The target was a bacterial spore germination immunoglobulin-like domain-containing protein from Propionibacteriales.

Target sequence: MARIDYAFVADFAKVEPSGTLTVVGASWTFVTATEFPSAHRMAVAGRVRAALSEGAVELLIAVQGPNDSFRIEGGATLVSTDAAAPYGPDNAVGYLFALELTVPLLEEGLYEIFVDLPEHDEHRRLAFEARLPPA

Starting binder sequence: HKPHLSGNIKVPINLNNPGYKYAIIFIQFLKQLVKMLKEADEEEAEDLIELLEGLLKSFGKQLEDNDVPDKIKEMFEDAEKEFEEAVAAR

Co-folded model of the target and the binder:
Amino acid sequence: MARIDYAFVADFAKVEPSGTLTVVGASWTFVTATEFPSAHRMAVAGRVRAALSEGAVELLIAVQGPNDSFRIEGGATLVSTDAAAPYGPDNAVGYLFALELTVPLLEEGLYEIFVDLPEHDEHRRLAFEARLPPA
Amino acid sequence: HKPHLSGNIKVPINLNNPGYKYAIIFIQFLKQLVKMLKEADEEEAEDLIELLEGLLKSFGKQLEDNDVPDKIKEMFEDAEKEFEEAVAAR
């Protein structure tokens, strides 16, 4: 069984070779764009907890624009490393992820990012607004 | 070389709107990515080319599958041409 332990948005994120997560500018609730449409570079990062016996875990990411304007879907396969260390009373293994996105900001409004483990019925919703600068 | 969402991209743009509003805006977005590609260094250009190839392929299929007006097809084809010219100029 695999579950999402946490997930968040950030300006930059990277899974280090040591098995840690490096993050810059995490957990904002809005971005400012001087024009629409525009491209927004960002990251989605987090941890999946699973039994070592799960092996590879499929991760799906979807980005939904405001007013049902668009939905972009992509995926990744998470694998444990040979150095994975089980922890906790259930001997779970952490699968860190850091995915770079280029989000089309088509208009002002609420953007949603869905993080899913489809094989495990695990779902997470993240959100942020895109705004013009204050006048 | 960082992992990113570039393979197996599906791009269902909402086509159920007056005047194909979101398709037109998305094509404008694709042209902005092409402009970014023209100004990019070699590493950023590799990422942008991969992204644009995926978006153009997925969105192009959506436009074909939904039999959109010729005007929208022409706008998309202009963006594809701009992309091809930007790649060729590098």
């Amino acid at each position: 069984m695999a579950r999402i332990d946490y997930a968040f948005v950030a300006d930059f994120a990277k899974v280090e070779p040591s098995g840690t997560l490096t993050v810059v500018g995490a957990s904002w609730t809005f971005v400012t764009a001087t024009e629409f449409p525009s491209a927004h570079r960002m990251a989605v990062a987090g941890r999946v907890r699973a039994a070592l016996s799960e092996g590879a875990v499929e991760l799906l990411i979807a980005v939904q624009g405001p007013n049902d304007s668009f939905r972009i879907e992509g995926g990744a396969t998470l694998v444990s490393t040979d150095a994975a260390a089980p922890y906790g009373p259930d001997n779970a293994v952490g699968y860190l992820f850091a995915l770079e996105l280029t989000v089309p900001l088509l208009e002002e409004g609420l953007y949603e990012i869905f993080v899913d483990l489809p094989e495990h019925d695990e779902h997470r919703r993240l959100a942020f607004e895109a705004r013009l600068p204050p006048a | 070389h960082k992992p990113h969402l570039s393979g197996n991209i599906k791009v269902p743009i909402n086509l159920n709107n007056p005047g194909y509003k979101y398709a037109i805006i998305f094509i404008q977005f694709l042209k902005q990515l092409v402009k970014m590609l023209k100004e990019a260094d070699e590493e950023e250009a590799e990422d942008l080319i991969e992204l644009l190839e995926g978006l153009l392929k997925s969105f192009g299929k959506q436009l074909e599958d939904n039999d959109v007006p010729d005007k929208i097809k022409e706008m998309f084809e202009d963006a594809e041409k701009e992309f091809e010219e930007a790649v060729a100029a590098r």

Every structure and every effect on binding described here was predicted by computation, not measured.

## F29Y

The first mutant carried F29Y in the binder's first helix, and its predicted binding was stronger. Like the phenylalanine, the tyrosine lay against target residues P37, S38, A39 and P104, and it also reached L106, although binder F26 lost its contact with target P104. Slightly wider coverage of this mostly nonpolar patch may explain the gain. This mutant became the parent sequence.

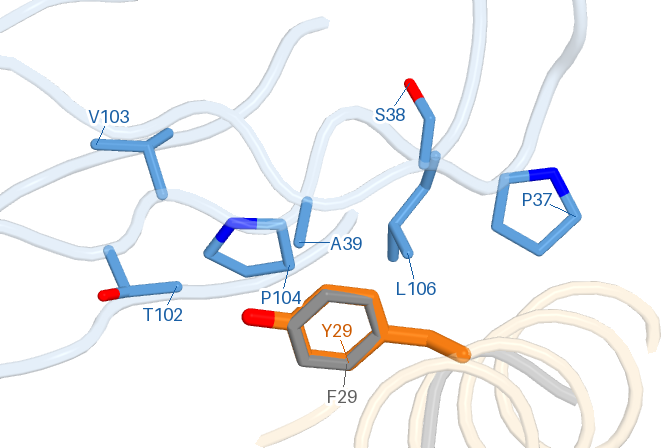
F29Y, with the old side chain in gray, the new one in orange, and target residues including P37, A39, P104 and L106 in blue. Only one of the repeated predictions is pictured each time, with dashes for its possible hydrogen bonds; the discussion ignores those that don't recur across predictions.

## K21W and Q32V

With K21W and Q32V, both in the first helix, predicted affinity fell sharply. In the parent sequence, K21 formed a salt bridge with target E107, while Q32 rested against target P37 and hydrogen-bonded to its backbone. Neither new side chain could reproduce those polar interactions, but the mutant could not be placed reliably on the target, and the two effects could not be separated.

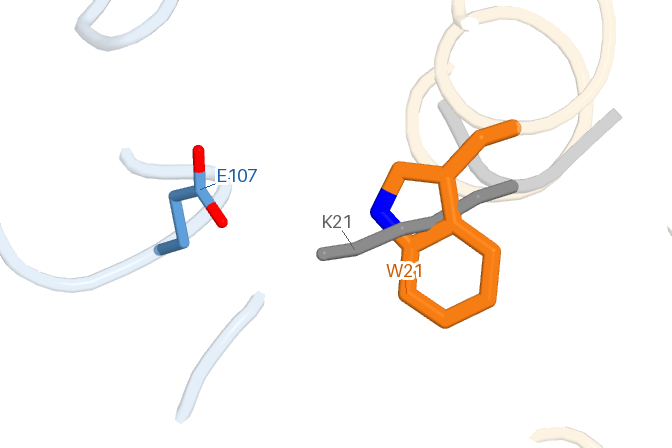
K21W beside target E107, with the mutant overlaid on the pose of the parent sequence.

## V11A and L33A

Combining V11A in the binder's strand with L33A in its first helix was predicted to impair binding severely. V11 had leaned on target I72, and L33 had grazed target A39 and T102, whereas neither alanine held a steady contact. The binder shifted, losing the backbone hydrogen bonds from its K10 and P12 to target E73 and R71. The larger side chains may have anchored the strand or supported the binder's fold, though either mutation could have been responsible.

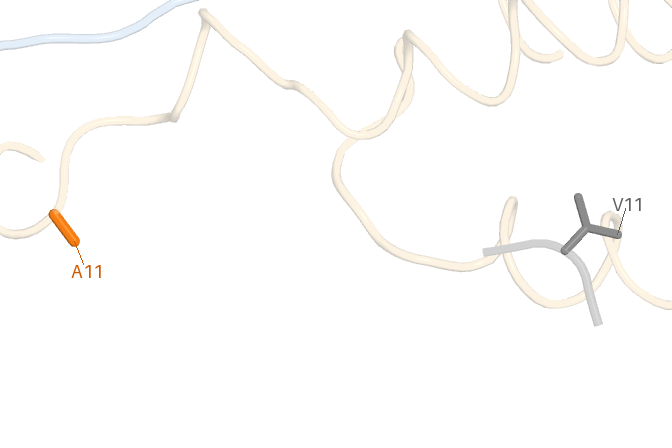
V11A, with the earlier binder overlaid on the new pose and no target residue near enough to draw.

## L51K

L51K, in the second helix, gave far weaker predicted binding. The leucine had sat against T102 on a target strand, and no reliable bound arrangement emerged for the lysine mutant. A likely reason was the cost of putting a charge where a hydrophobic side chain had been sheltered from water.

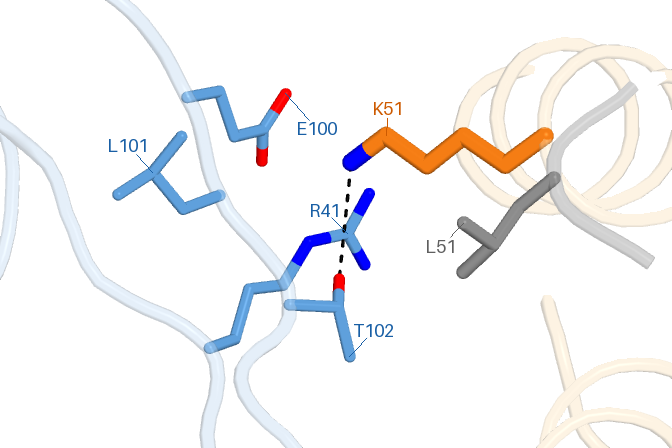
L51K with target R41, E100, L101 and T102.

## Y22V

Predicted affinity was lower with Y22V in the first helix. The tyrosine had touched target loop residues S69 and E107 and hydrogen-bonded to E107, while valine kept only S69. The salt bridge from binder K21 to E107 also disappeared, as did the packing of binder N14 against target D68. Valine seemed to lack both the reach and the hydroxyl needed to link these two loops.

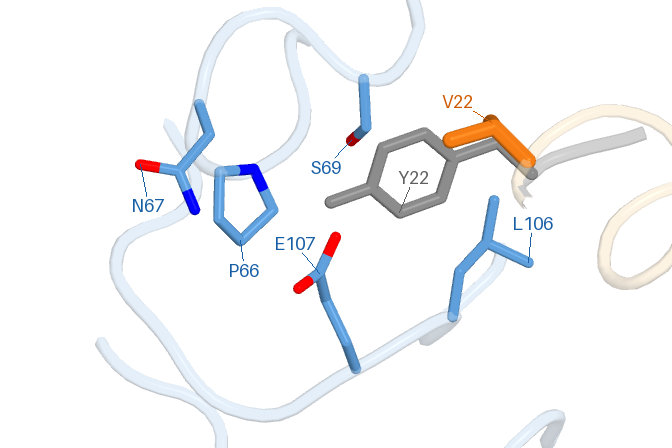
Y22V among target residues including N67, S69 and E107.

## Y22D

At the same position, Y22D was expected to hurt binding greatly. Aspartate also retained the contact with target S69, and binder N14 and K21 lost the same interactions as with valine. In addition, it placed a negative charge near target E107. Trading a hydrogen bond for repulsion plausibly explained why it fared worse than valine.

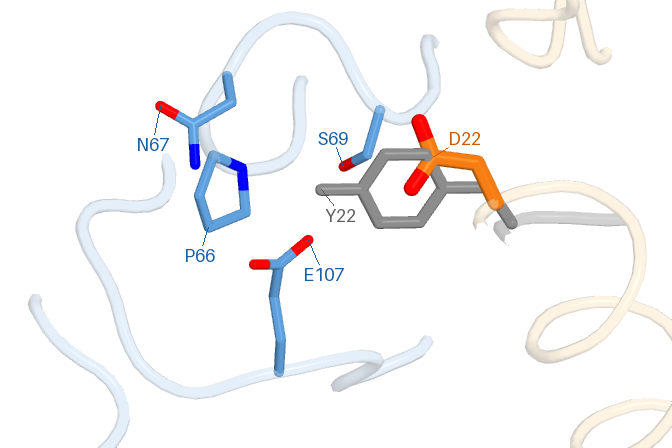
Y22D with target P66, N67, S69 and E107.

## F26N and L33D

The first-helix mutations F26N and L33D together left predicted affinity far lower. In the parent sequence, F26 only brushed target L106, and L33 was similarly marginal at target A39 and T102. The mutant yielded no dependable model of the complex. Losing such light contacts hardly accounted for this, so one or both polar replacements may have disturbed the binder's own hydrophobic core.

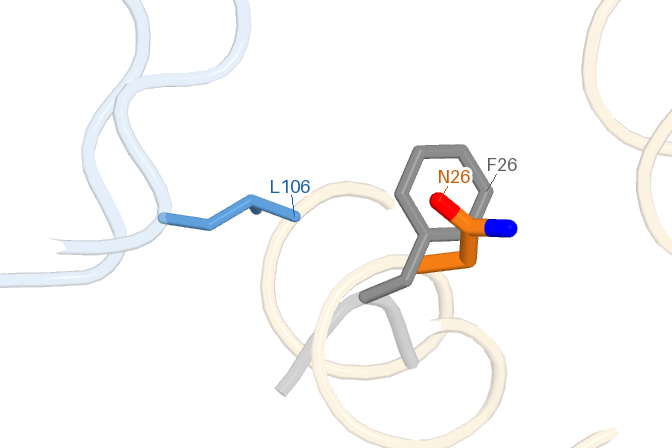
F26N near target L106, with the mutant superimposed on the pose of the parent sequence.

## E44R

E44R reversed a charge in the second helix, and predicted binding became much weaker. The glutamate had formed a salt bridge with target R41, whereas the arginine brought a positive charge up against that residue. Binder M36 also lost contact with target A39. A new salt bridge from R44 to target E100 did not compensate, nor did new contacts from binder Y29 to target T102 and V103, which suggested that complementing R41 mattered more.

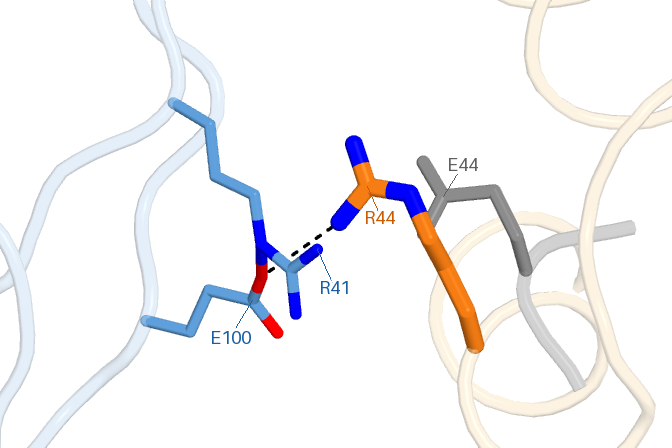
E44R with target R41 and E100.

## K2R

K2R, in the binder's N-terminal loop, left predicted affinity essentially unchanged. In the parent sequence, the lysine made only glancing contact with target E100. Arginine reached target F12 and K14 and formed a salt bridge with E100, and binder L5 gained a backbone hydrogen bond to E100. However, the arginine also approached the positive charge of target R41, which may have offset these gains. The mutation was not kept.

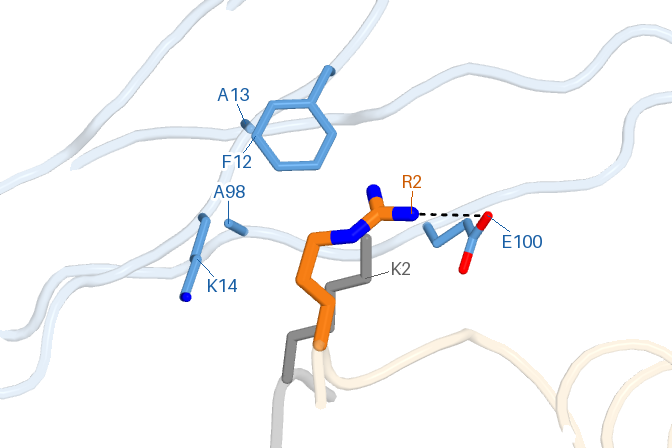
K2R with target residues including F12, K14 and E100.

## K2P and Q32I

Pairing K2P in the N-terminal loop with Q32I in the first helix was predicted to improve binding. Proline settled against target F12, replacing the lysine's faint contact with E100. Isoleucine stayed on target P37 without the glutamine's hydrogen bond, and binder K21 lost its salt bridge to target E107. Both mutations set a nonpolar side chain against a nonpolar ring, a plausible benefit, but neither was tested alone. Both joined F29Y in the parent sequence.

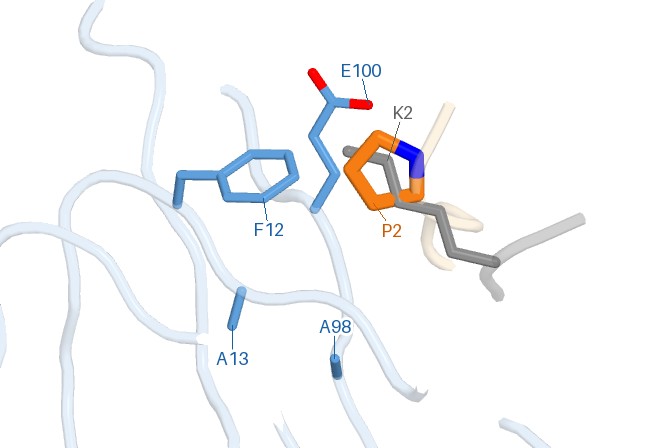
K2P with target F12, A13, A98 and E100.

## Y29V

Y29V in the first helix made predicted affinity fall steeply. In this parent sequence, the tyrosine covered target S38, A39, V103 and P104. Valine kept P104 but otherwise touched P37 and L106. At the binder's N-terminus, P2 lost target F12, and P3 and H4 lost their interactions with target E100, although binder E44 gained packing against target R41. The large aromatic ring appeared to help seat the binder well beyond its own patch.

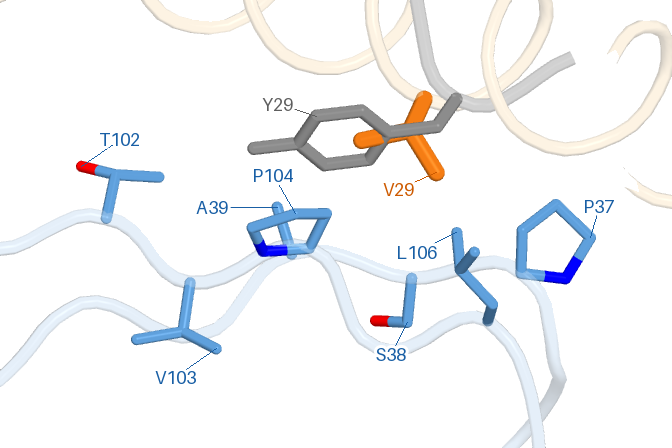
Y29V with target residues including P37, S38, A39, V103 and P104.

## I13V

Predicted binding was about the same with I13V in the binder's strand. Isoleucine had rested on target F70, and the shorter valine only skimmed S69 and F70, while binder F26 gained firmer contact with target L106. Either the extra methyl group contributed little or the new contact made up for it. The parent sequence retained I13.

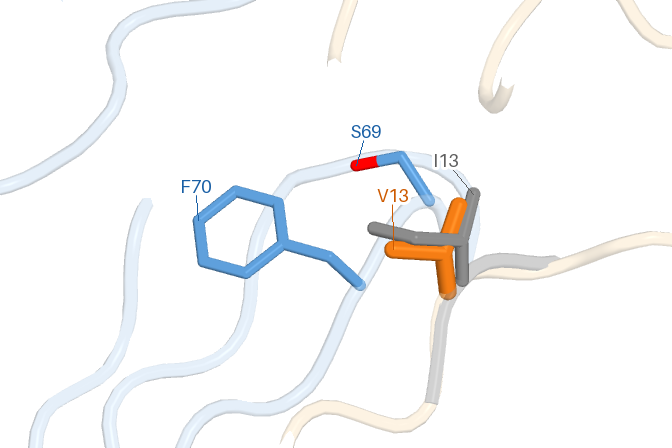
I13V beside target S69 and F70.

## F26I

The first-helix mutation F26I was expected to hurt binding. Phenylalanine had only lightly touched target P104 and L106. Isoleucine made closer contact with L106, and the salt bridge from binder K21 to target E107 returned. Along the binder's strand, however, K10 and P12 lost their backbone hydrogen bonds to target E73 and R71, and V11 came off target I72. The aromatic ring may have helped hold the strand in position for pairing.

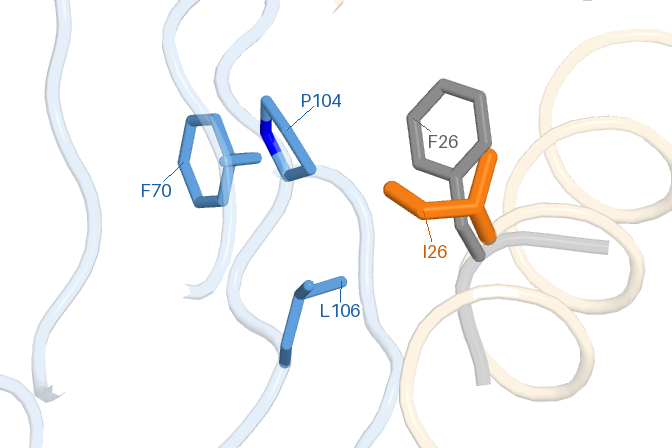
F26I with target F70, P104 and L106.

## P12D

With P12D in the binder's strand, predicted affinity rose. Aspartate preserved the backbone hydrogen bond to target R71 but not the proline's packing against it. Binder I13, Y29 and M36 also lost contacts with target F70, S38 and A39, respectively, so the contacts did not explain the gain. Removing proline may have eased the strand's geometry, or a negative charge may have suited the surroundings of R71, though no salt bridge appeared. P12D was carried into the parent sequence.

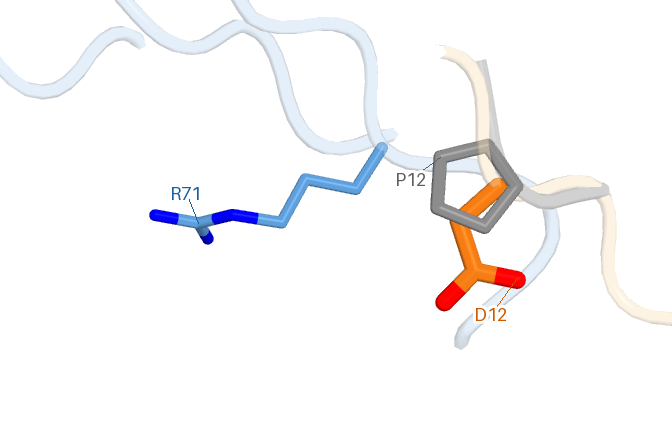
P12D next to target R71.

## H4K and I25L

H4K in the N-terminal loop and I25L in the first helix together made no appreciable difference to predicted binding. Histidine had lain against target E100 and L101 and hydrogen-bonded to T102, whereas lysine scarcely reached E100, and binder L5 lost its backbone bond to that residue. Leucine kept the isoleucine's contacts with target P37 and L106. Binder K21 regained its salt bridge to target E107, perhaps balancing the losses. Neither mutation was adopted.

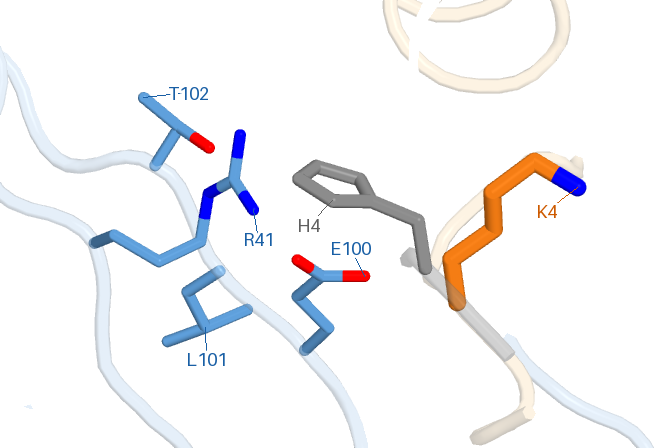
H4K with target R41, E100, L101 and T102.

## D47Y

Predicted affinity held steady with D47Y in the second helix. The aspartate had sat near the like charge of target E100. Tyrosine removed that repulsion, lay against target R41 and hydrogen-bonded to the backbone and side chain of T102, while binder H1 gained a hydrogen bond to E100. Binder H4, though, lost its own bonds to T102 and its contact with L101, so one partner for T102 seemed simply to replace another. The parent sequence kept D47.

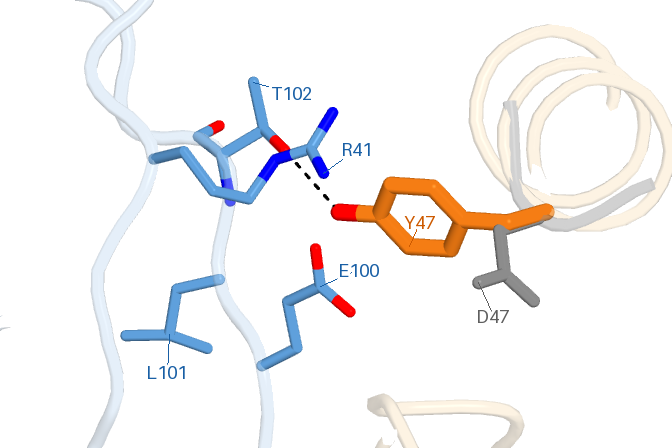
D47Y with target R41, E100, L101 and T102.

## What the predictions favored

The best design carried K2P, P12D, F29Y and Q32I. Its predicted binding was far stronger than that of the starting design, and its interface was modelled with confidence.

Final binder sequence: HPPHLSGNIKVDINLNNPGYKYAIIFIQYLKILVKMLKEADEEEAEDLIELLEGLLKSFGKQLEDNDVPDKIKEMFEDAEKEFEEAVAAR

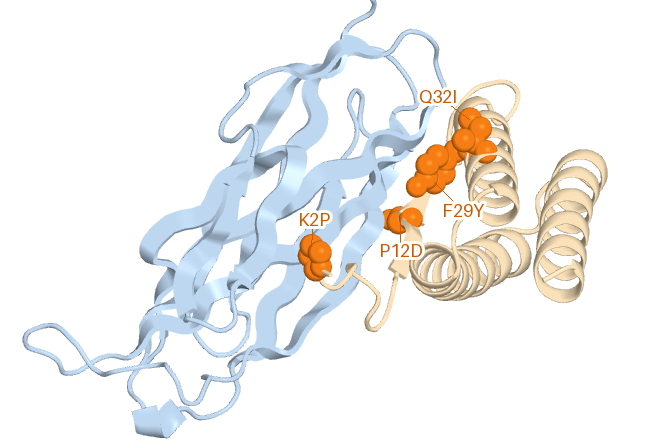
The final complex, with the target in pale blue, the binder in pale orange, and side chains that differ from the start as orange spheres.

The predictions favored a binder whose backbone paired with the target's S69 to G75 strand, here through G7, K10, D12 and N14, with hydrophobic L5 against target I61 and L101, and V11 and L55 against target I72. Aspartate was preferred to proline at binder position 12. In the first helix, position 29 called for a large aromatic over target A39, V103 and P104, with tyrosine the best tried, and position 22 for a tyrosine spanning target S69 and E107. Phenylalanine was preferred at 26, and nonpolar P2 and I32 were favored as a pair, facing target F12 and P37. In the second helix, the models favored an acidic residue at 44 opposite target R41 and leucine at 51. Binder positions 4, 13, 25 and 47 tolerated the replacements tried.

The predictions argued against small side chains at binder positions 22 and 29, a negative charge at 22, and a positive charge at 44 or 51. They also disfavored the pairs K21W with Q32V, V11A with L33A, and F26N with L33D. Extra contacts were not by themselves a sign of higher predicted affinity, particularly when they came with a like charge nearby or at the expense of strand pairing.